Nanobody design against a Saccharomonospora bacteriocin

The target is a bacteriocin of the Lactococcin_972 family from Saccharomonospora.

Target sequence: MRVKKLMASAVVAGALTTGVGALSVPAFAESAQAQGDVSTMACGVRAWEPTVSGGTLTGRTGRGGCTTRTTYLWSQVKRDINNWPDRVHGENYRTYVVNAYVDARGGCGPAARHYTEGWATSGGADESGHPWRC

Starting nanobody, numbered sequentially: QVQLVESGGGLVQPGGSLRLSCAASGIDFSSSLVGWYRQAPGKQRELVARSLTGRVIDYADSVKGRFTISRDNDKSTVYLQMNSLKPEDTAVYYCNIYYVNKALKEVENSWGQGTQVTVSS

A model of the two together, with the target as the first chain:
């Protein structure tokens, strides 16, 4: 909804930096938040494909490029089940954050396709690819 | 379209119990944040309880230990068990759900119509 960002700068270079997409790098480190330059950031939520270590699935969700708090930032790691409701293997959340990561963790079950789903009360939602895991 | 149907309100004596239900349709309930709010006459609407996937996230201080939120994801229904009711719990109770619109990759929010709870001797 926030279409209104052409703000402030008539300089095409500024608009180009907003369009570079480099700002969408998965590492939403706090530095990527760019606290002093909101015109170049795309507020949003990203979900990364789950990883497995020691039999534990981890599904990371991040919120980046935002300037206002979200009440919740949430992540679920799920198993993709054809013709059946997907199983939630783990979930986690953070509260009252501007930009942050949250990791959902859960134990592996059967080998299958798994994915991360994440959302924020403001700032959007995302779903990762569904790689084979476990 | 998303629809929320609340039920279970009514008149009860102090110390009594009620169980509210909110049935949702048209959403992926497993990825939703569900909650109960209430509004007494002349007051602002306030959070009572909120839950993700069956975990409780918040209770209002005034209801802790007396109210319990729960949900049945298979039935797309959230419940509020209200015990040890007091006159100050008298309010219209509203179901609220944040859910994912997958086509738009956005979170949306819906409210029920409300159900009246009256605690009176």
């Amino acid at each position: 909804m926030r279409v209104k960002k052409l703000m402030a700068s008539a300089v095409v270079a500024g608009a180009l930096t907003t369009g570079v997409g480099a700002l969408s790098v998965p590492a939403f480190a706090e530095s990527a938040q760019a606290q002093g330059d909101v015109s170049t950031m795309a507020c949003g939520v990203r979900a990364w494909e789950p990883t497995v270590s020691g039999g534990t699935l981890t599904g990371r969700t991040g919120r980046g490029g935002c300037t206002t708090r979200t009440t919740y930032l949430w992540s679920q790691v799920k198993r993709d089940i054809n013709n059946w409701p997907d199983r939630v293997h783990g979930e986690n959340y953070r509260t009252y954050v501007v930009n942050a990561y949250v990791d959902a963790r859960g134990g592996c079950g059967p080998a299958a396709r798994h994915y991360t789903e994440g959302w924020a009360t403001s700032g959007g939602a995302d779903e990762s690819g569904h790689p084979w895991r476990c | 379209q998303v629809q929320l149907v609340e039920s279970g309100g009514g008149l009860v004596q102090p110390g009594g119990s009620l169980r509210l239900s909110c049935a949702a349709s048209g959403i992926d309930f497993s990825s939703s944040l569900v909650g109960w709010y209430r509004q007494a006459p002349g007051k602002q609407r306030e959070l009572v309880a909120r839950s993700l996937t069956g975990r409780v996230i918040d209770y209002a201080d005034s209801v802790k230990g007396r109210f319990t939120i729960s949900r049945d994801n298979d039935k797309s229904t959230v419940y509020l068990q209200m015990n040890s009711l007091k006159p100050e719990d008298t309010a219209v109770y509203y179901c609220n759900i944040y859910y994912v619109n997958k086509a738009l990759k956005e979170v949306e929010n819906s409210w029920g119509q409300g159900t009246q709870v009256t605690v009176s001797s």

Every structure and effect reported here is a computed prediction, not a measurement.

1. The first design is V34A+V100I. Binder V34 in CDR1 has no stable target contact, while V100 in CDR3 rests on target W119 and A125. It ranks better than the starting nanobody and becomes the reference. I100 keeps both partners and reaches target E117, and the pose shifts. The extra carbon may fill space beside W119, although A34, still without contact, could contribute indirectly.

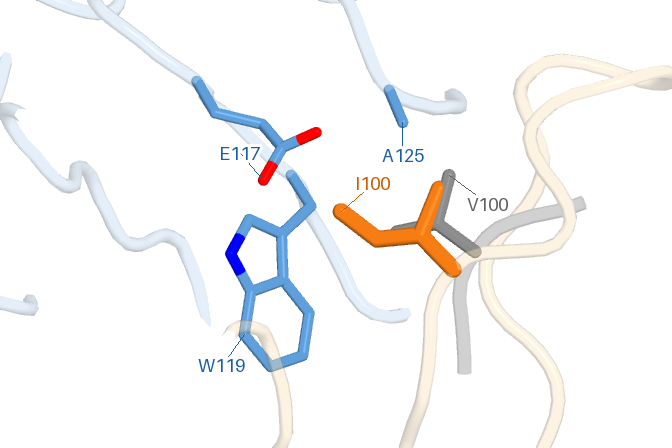
V100I with target E117, W119 and A125; in close-ups the old side chain is gray, the new one orange and the target's residues blue. Here and below, any dashes link polar atoms that lie close in one sampled model; only those that persist from model to model count as bonds in the text.

2. In the reference, binder T53 (CDR2) hydrogen-bonds to target Q76 and E91, I57 (CDR2) touches target Y93, and K105 (CDR3) forms a salt bridge with target D126. With T53N+I57F+K105S, predicted affinity decreases. N53 still bonds to E91 but not Q76, F57 finds no lasting partner, and S105 retains only the position's backbone bond to target A125. Any of these losses could matter.

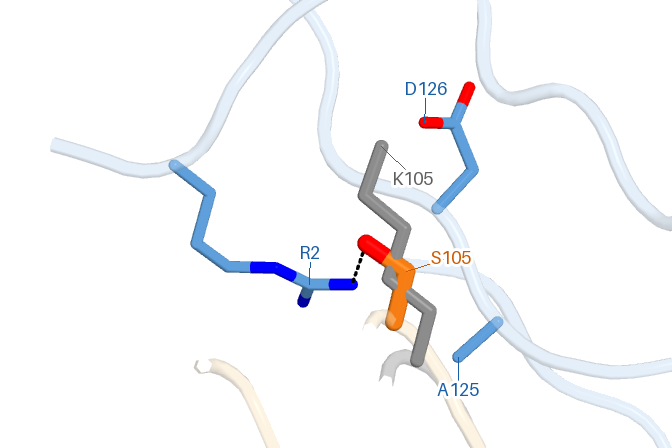
K105S with target R2, A125 and D126.

3. L52M+K102R+V107T changes binder residues that touch target E91 and Y93 (L52), pair with E117 (K102), and lie against W119 and A120 (V107). The ranking is essentially unchanged, and the reference stays. M52 trades E91 for target W74. R102 keeps the salt bridge but approaches the positive target K78, and T107 adds a hydrogen bond to the A120 backbone. Gains and costs may cancel.

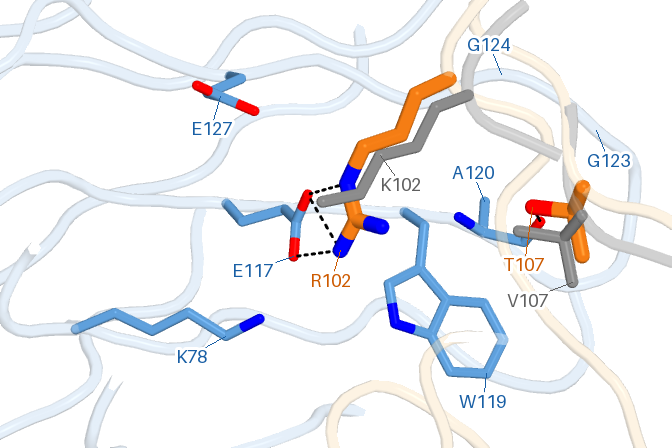
V107T and K102R with target K78, E117, W119, A120, G124 and E127.

4. Next is L52Y+I100M+K105I. Binder L52 contacts target E91 and Y93, I100 covers E117, W119 and A125, and K105 pairs with D126. Predicted binding is far weaker, and no reliable pose emerges. Isoleucine cannot form the salt bridge and tyrosine adds considerable bulk, but without a dependable structure the cause stays open.

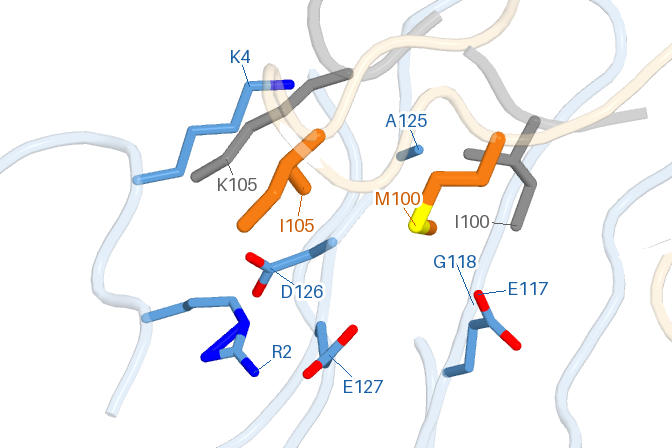
K105I and I100M with target E117, A125, D126 and E127.

5. Binder L33 in CDR1 sits against the target aromatics Y72, W74 and W119, while S32 only grazes W119 and R55 in CDR2 grazes E91 and N92. S32E+L33F+R55K ranks much worse. The nanobody cannot be placed with confidence, so contacts offer no explanation. A new negative charge near the aromatic patch is one possible cause.

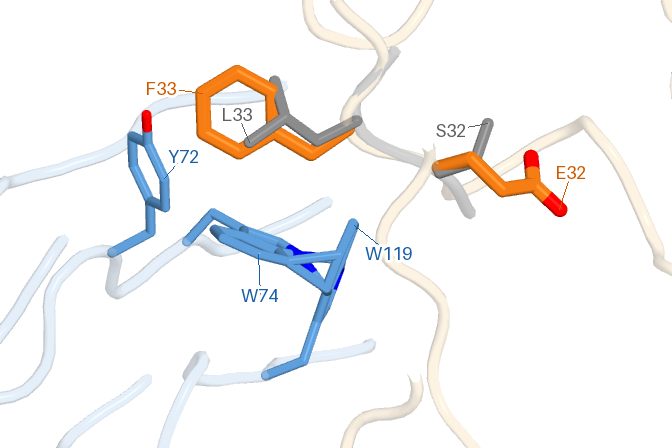
L33F and S32E laid onto the earlier design's pose, with target Y72, W74 and W119.

6. L52F+I57R+K105R replaces the binder's L52 and I57, both touching target Y93, and K105, the partner of target D126. The predicted effect is negative. In a shifted pose, F52 moves to target Y72 and W74, and R57 makes no consistent contact, although binder V56 now reaches Y93. R105 preserves the lysine's interactions, so the CDR2 mutations are the likelier cause.

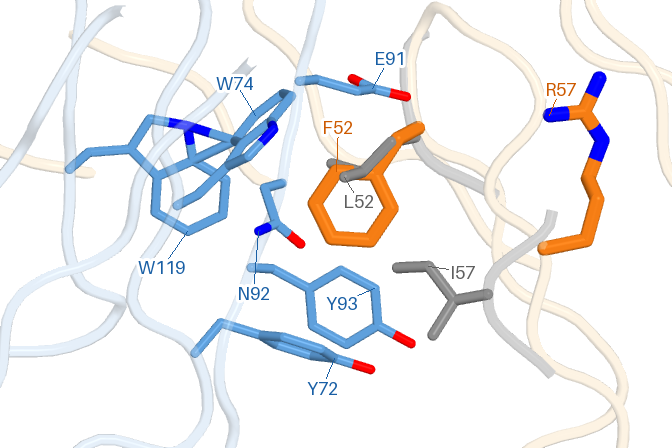
L52F and I57R with target Y72, W74, E91, Y93 and W119.

7. Binder D28 in CDR1 forms a salt bridge with target K78, S31 hydrogen-bonds to Q76, K78 and E117, and I57 leans on Y93. D28G+S31T+I57S is expected to reduce affinity. G28 and S57 lose their contacts, and T31 merely brushes the serine's former partners as the pose moves. Threonine retains a hydroxyl, but its methyl group may disturb the bonding geometry.

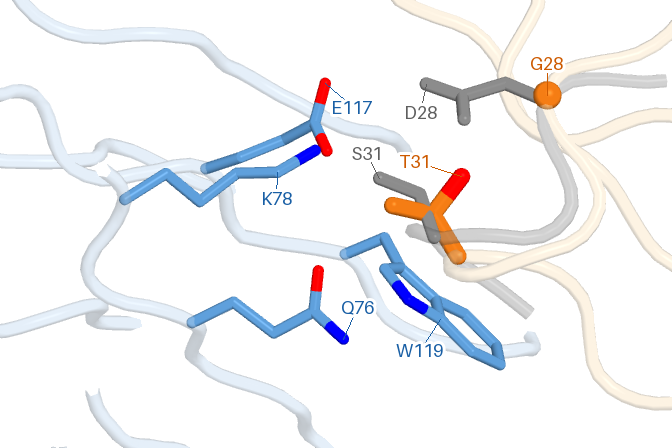
S31T and D28G with target Q76, K78, E117 and W119.

8. S31P+E106L alters the same three-way hydrogen bonder and a CDR3 residue at the fringe of target G124 and A125. This design ranks worse. P31 only presses against target E117, binder D28 and S30 lose their links to target K78, and L106 remains peripheral. Proline has no hydroxyl and constrains the backbone, which plausibly disrupts this polar cluster.

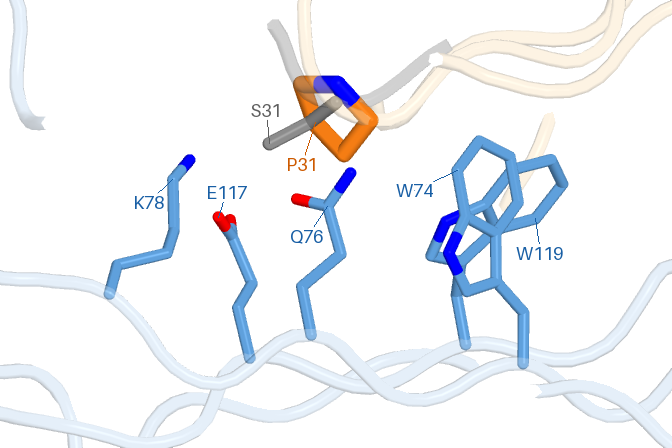
S31P with target W74, Q76, K78, E117 and W119.

9. Binder R50 in CDR2 lies against target Y72 and hydrogen-bonds to it. In CDR3, Y98 contacts target W119 and T121, while Y99 hardly reaches W119. For R50L+Y98H+Y99L, predicted affinity decreases sharply, with no trustworthy pose. The smaller, more polar histidine may cover W119 poorly, but the three effects cannot be separated.

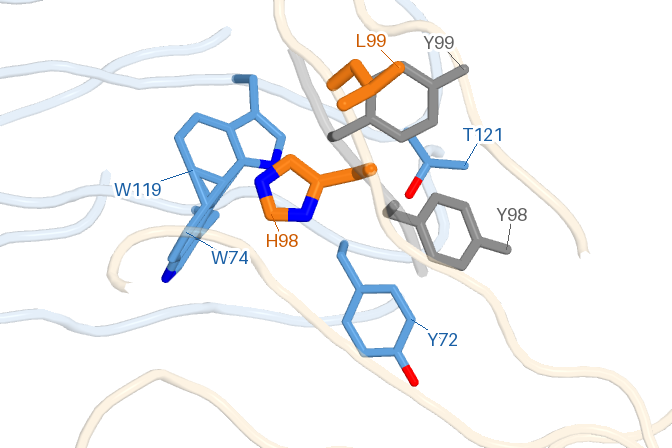
Y98H and Y99L with target Y72, W74, W119 and T121.

10. S30H+R50Y+Y98R revisits the binder's contacts with target Y72 (R50) and with W119 and T121 (Y98), and changes S30, which bonds to Q76 and K78. The predicted effect is strongly negative, and the binding mode is again uncertain. Like design 9, it replaces both R50 and Y98, so either position could be responsible.

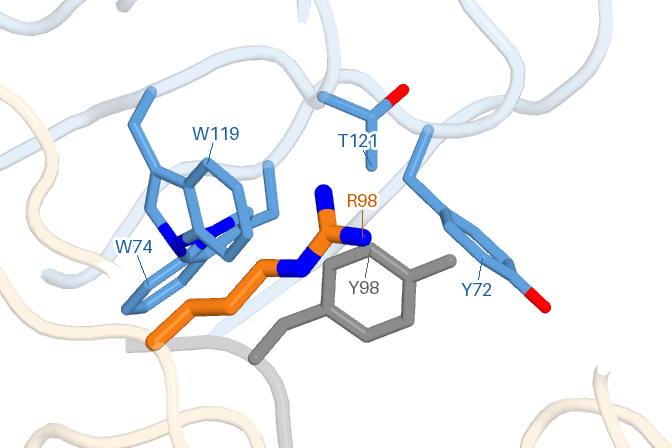
Y98R with target Y72, W74, W119 and T121.

11. In L33F+L52M+D58E, binder L33 starts against target Y72, W74 and W119, L52 against E91 and Y93, and D58 in CDR2 without a regular partner. Predicted binding is stronger, and this becomes the reference. The pose shifts: F33 adds target Y93, M52 adds W74 and N92, E58 hydrogen-bonds to Y72, and binder Y98 now touches Y72 too. A ring and a flexible methionine probably cover the aromatic surface more fully. Both appeared in designs that did not improve (5 and 3), so the accompanying mutations matter.

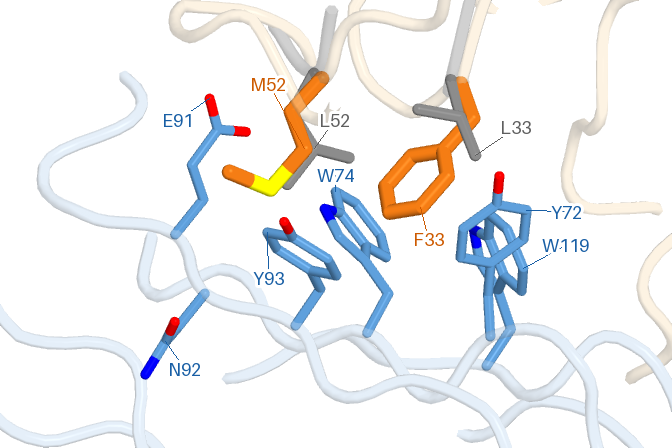
L52M and L33F with target Y72, W74, E91, N92, Y93 and W119.

12. Binder Y98 now spans target Y72, W119 and T121, K102 pairs with E117 and E127, and V107 touches W119 and T121. Y98M+K102R+V107T ranks worse. M98 holds only W119, R102 loses E127 and nears target K78, and T107 bonds to the target backbone at A120 and T121. Since the last two mutations were part of the neutral design 3, loss of the tyrosine's broad ring is the leading suspect.

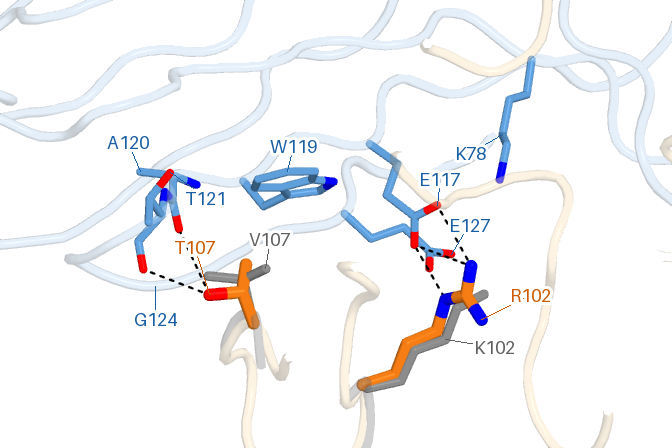
K102R and V107T with target K78, E117, W119, A120, T121 and E127.

13. F33Y+K102R changes the binder ring that touches target Y72, W74, Y93 and W119, along with the lysine bridging E117 and E127. It is expected to reduce affinity greatly. Y33 retains only W119, binder T53 loses its bonds to target E91, and Y98 leaves Y72. R102 keeps both salt bridges, though close to target K78. The likely problem is the added hydroxyl, which may not fit among the target's rings.

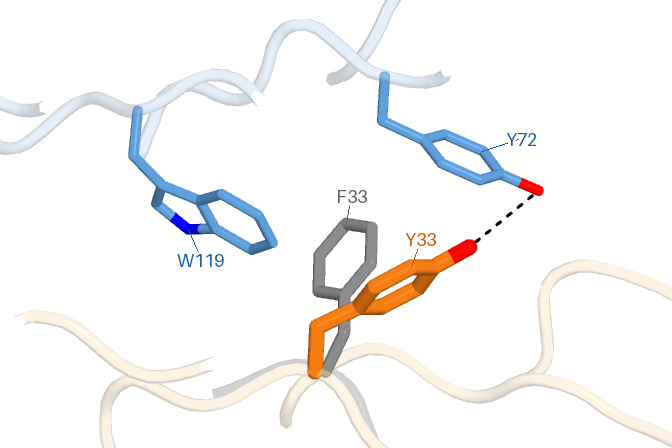
F33Y with target Y72 and W119, the old binder laid onto the new pose.

14. Binder S30 bonds through its backbone to target Q76, R50 touches and hydrogen-bonds to Y72, and K102 pairs with E117 and E127. With S30F+R50I+K102R, predicted affinity increases, giving a new reference. F30 keeps the backbone bond and reaches target P85, while I50 stays against Y72 without a hydrogen bond. R102 pairs only with E117 and sits near target K78, so the nonpolar contacts seem the likelier source of the gain. R50 is evidently replaceable, which turns suspicion toward Y98 in designs 9 and 10.

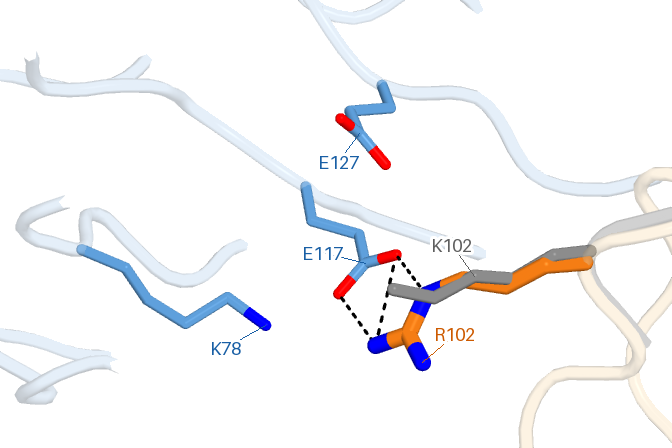
K102R with target K78, E117 and E127.

15. T53N+V107T acts on binder T53, bonded to target E91 through both backbone and side chain, and V107, which rests on W119 and T121. Predicted binding is much weaker. N53 only skims target Q76, V88 and E91. T107 bonds to the A120 backbone but leaves T121, and binder Y98 loses target Y72. The lost E91 bonds probably outweigh the new one.

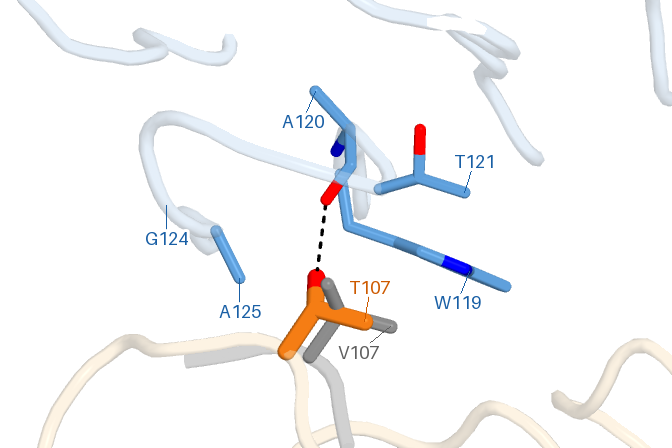
V107T with target W119, A120, T121, G124 and A125.

16. Binder M52 lies across target E91, N92 and Y93, beside T53 with its bonds to E91. M52L+T53N ranks far worse. L52 keeps only E91, N53 again makes just glancing contact, and binder G54 loses its backbone bond to E91. All three designs containing T53N rank below their references, suggesting that asparagine suits this turn less well than threonine, though it is never tested alone.

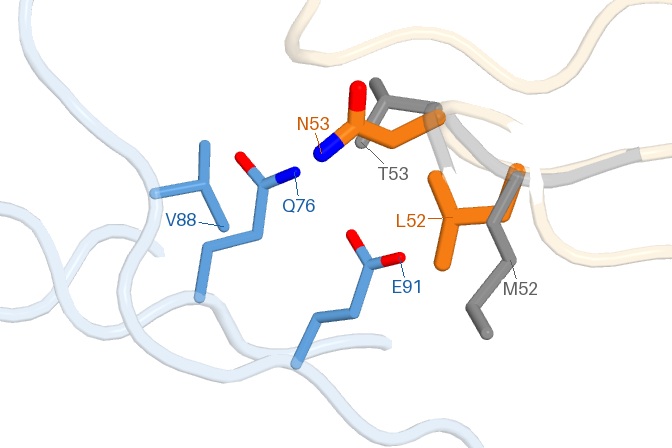
M52L and T53N with target Q76, V88 and E91, the old binder laid onto the new pose.

17. F30L+S32Y+I57L mutates binder F30, which contacts target Q76 and P85, S32, which lightly touches W74, and I57, which rests on Y93. Predicted affinity decreases steeply. L30 loses P85 and the Q76 bond, and Y32 finds no partner, while L57 keeps Y93 and adds target Y72. Binder S31 also loses target W74 and E117, and Y98 loses Y72. A displaced CDR1 is a plausible explanation.

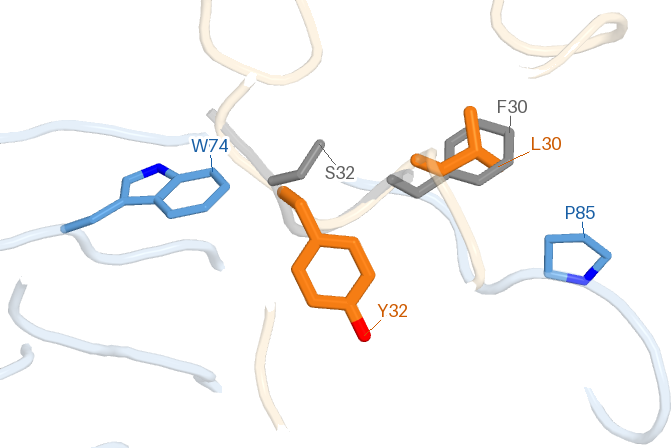
F30L and S32Y with target W74 and P85.

The best design overall is design 14, which carries S30F+L33F+V34A+R50I+L52M+D58E+V100I+K102R. It ranks far better than the start, and its predicted interface is moderately confident.

Final sequence: QVQLVESGGGLVQPGGSLRLSCAASGIDFFSSFAGWYRQAPGKQRELVAISMTGRVIEYADSVKGRFTISRDNDKSTVYLQMNSLKPEDTAVYYCNIYYINRALKEVENSWGQGTQVTVSS

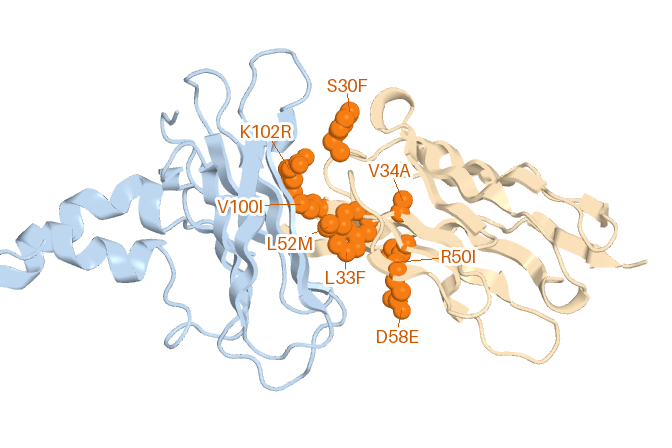
The final complex, with the target pale blue, the binder pale orange and side chains that differ from the start as orange spheres.

Against this target, the predictions favor broad nonpolar coverage of its strand residues Y72, W74, Y93 and W119. On the binder, that means phenylalanine at 33, tyrosine at 98, methionine at 52, and branched aliphatic side chains at 50, 57, 100 and 107, with phenylalanine at 30 reaching target P85. Around this core they favor small hydroxyl residues: S31 for target Q76, K78 and E117, and T53, aided by the G54 backbone, for target E91. Positive side chains at binder 102 and 105 complement target E117 and D126, with no clear preference between lysine and arginine.

The predictions argue against tyrosine at binder 33, asparagine at 53, aromatics at 52, large residues at 32, replacing S31 or Y98, and removing the charge at 105. Every design changes several residues together, so these preferences remain inferences about individual positions.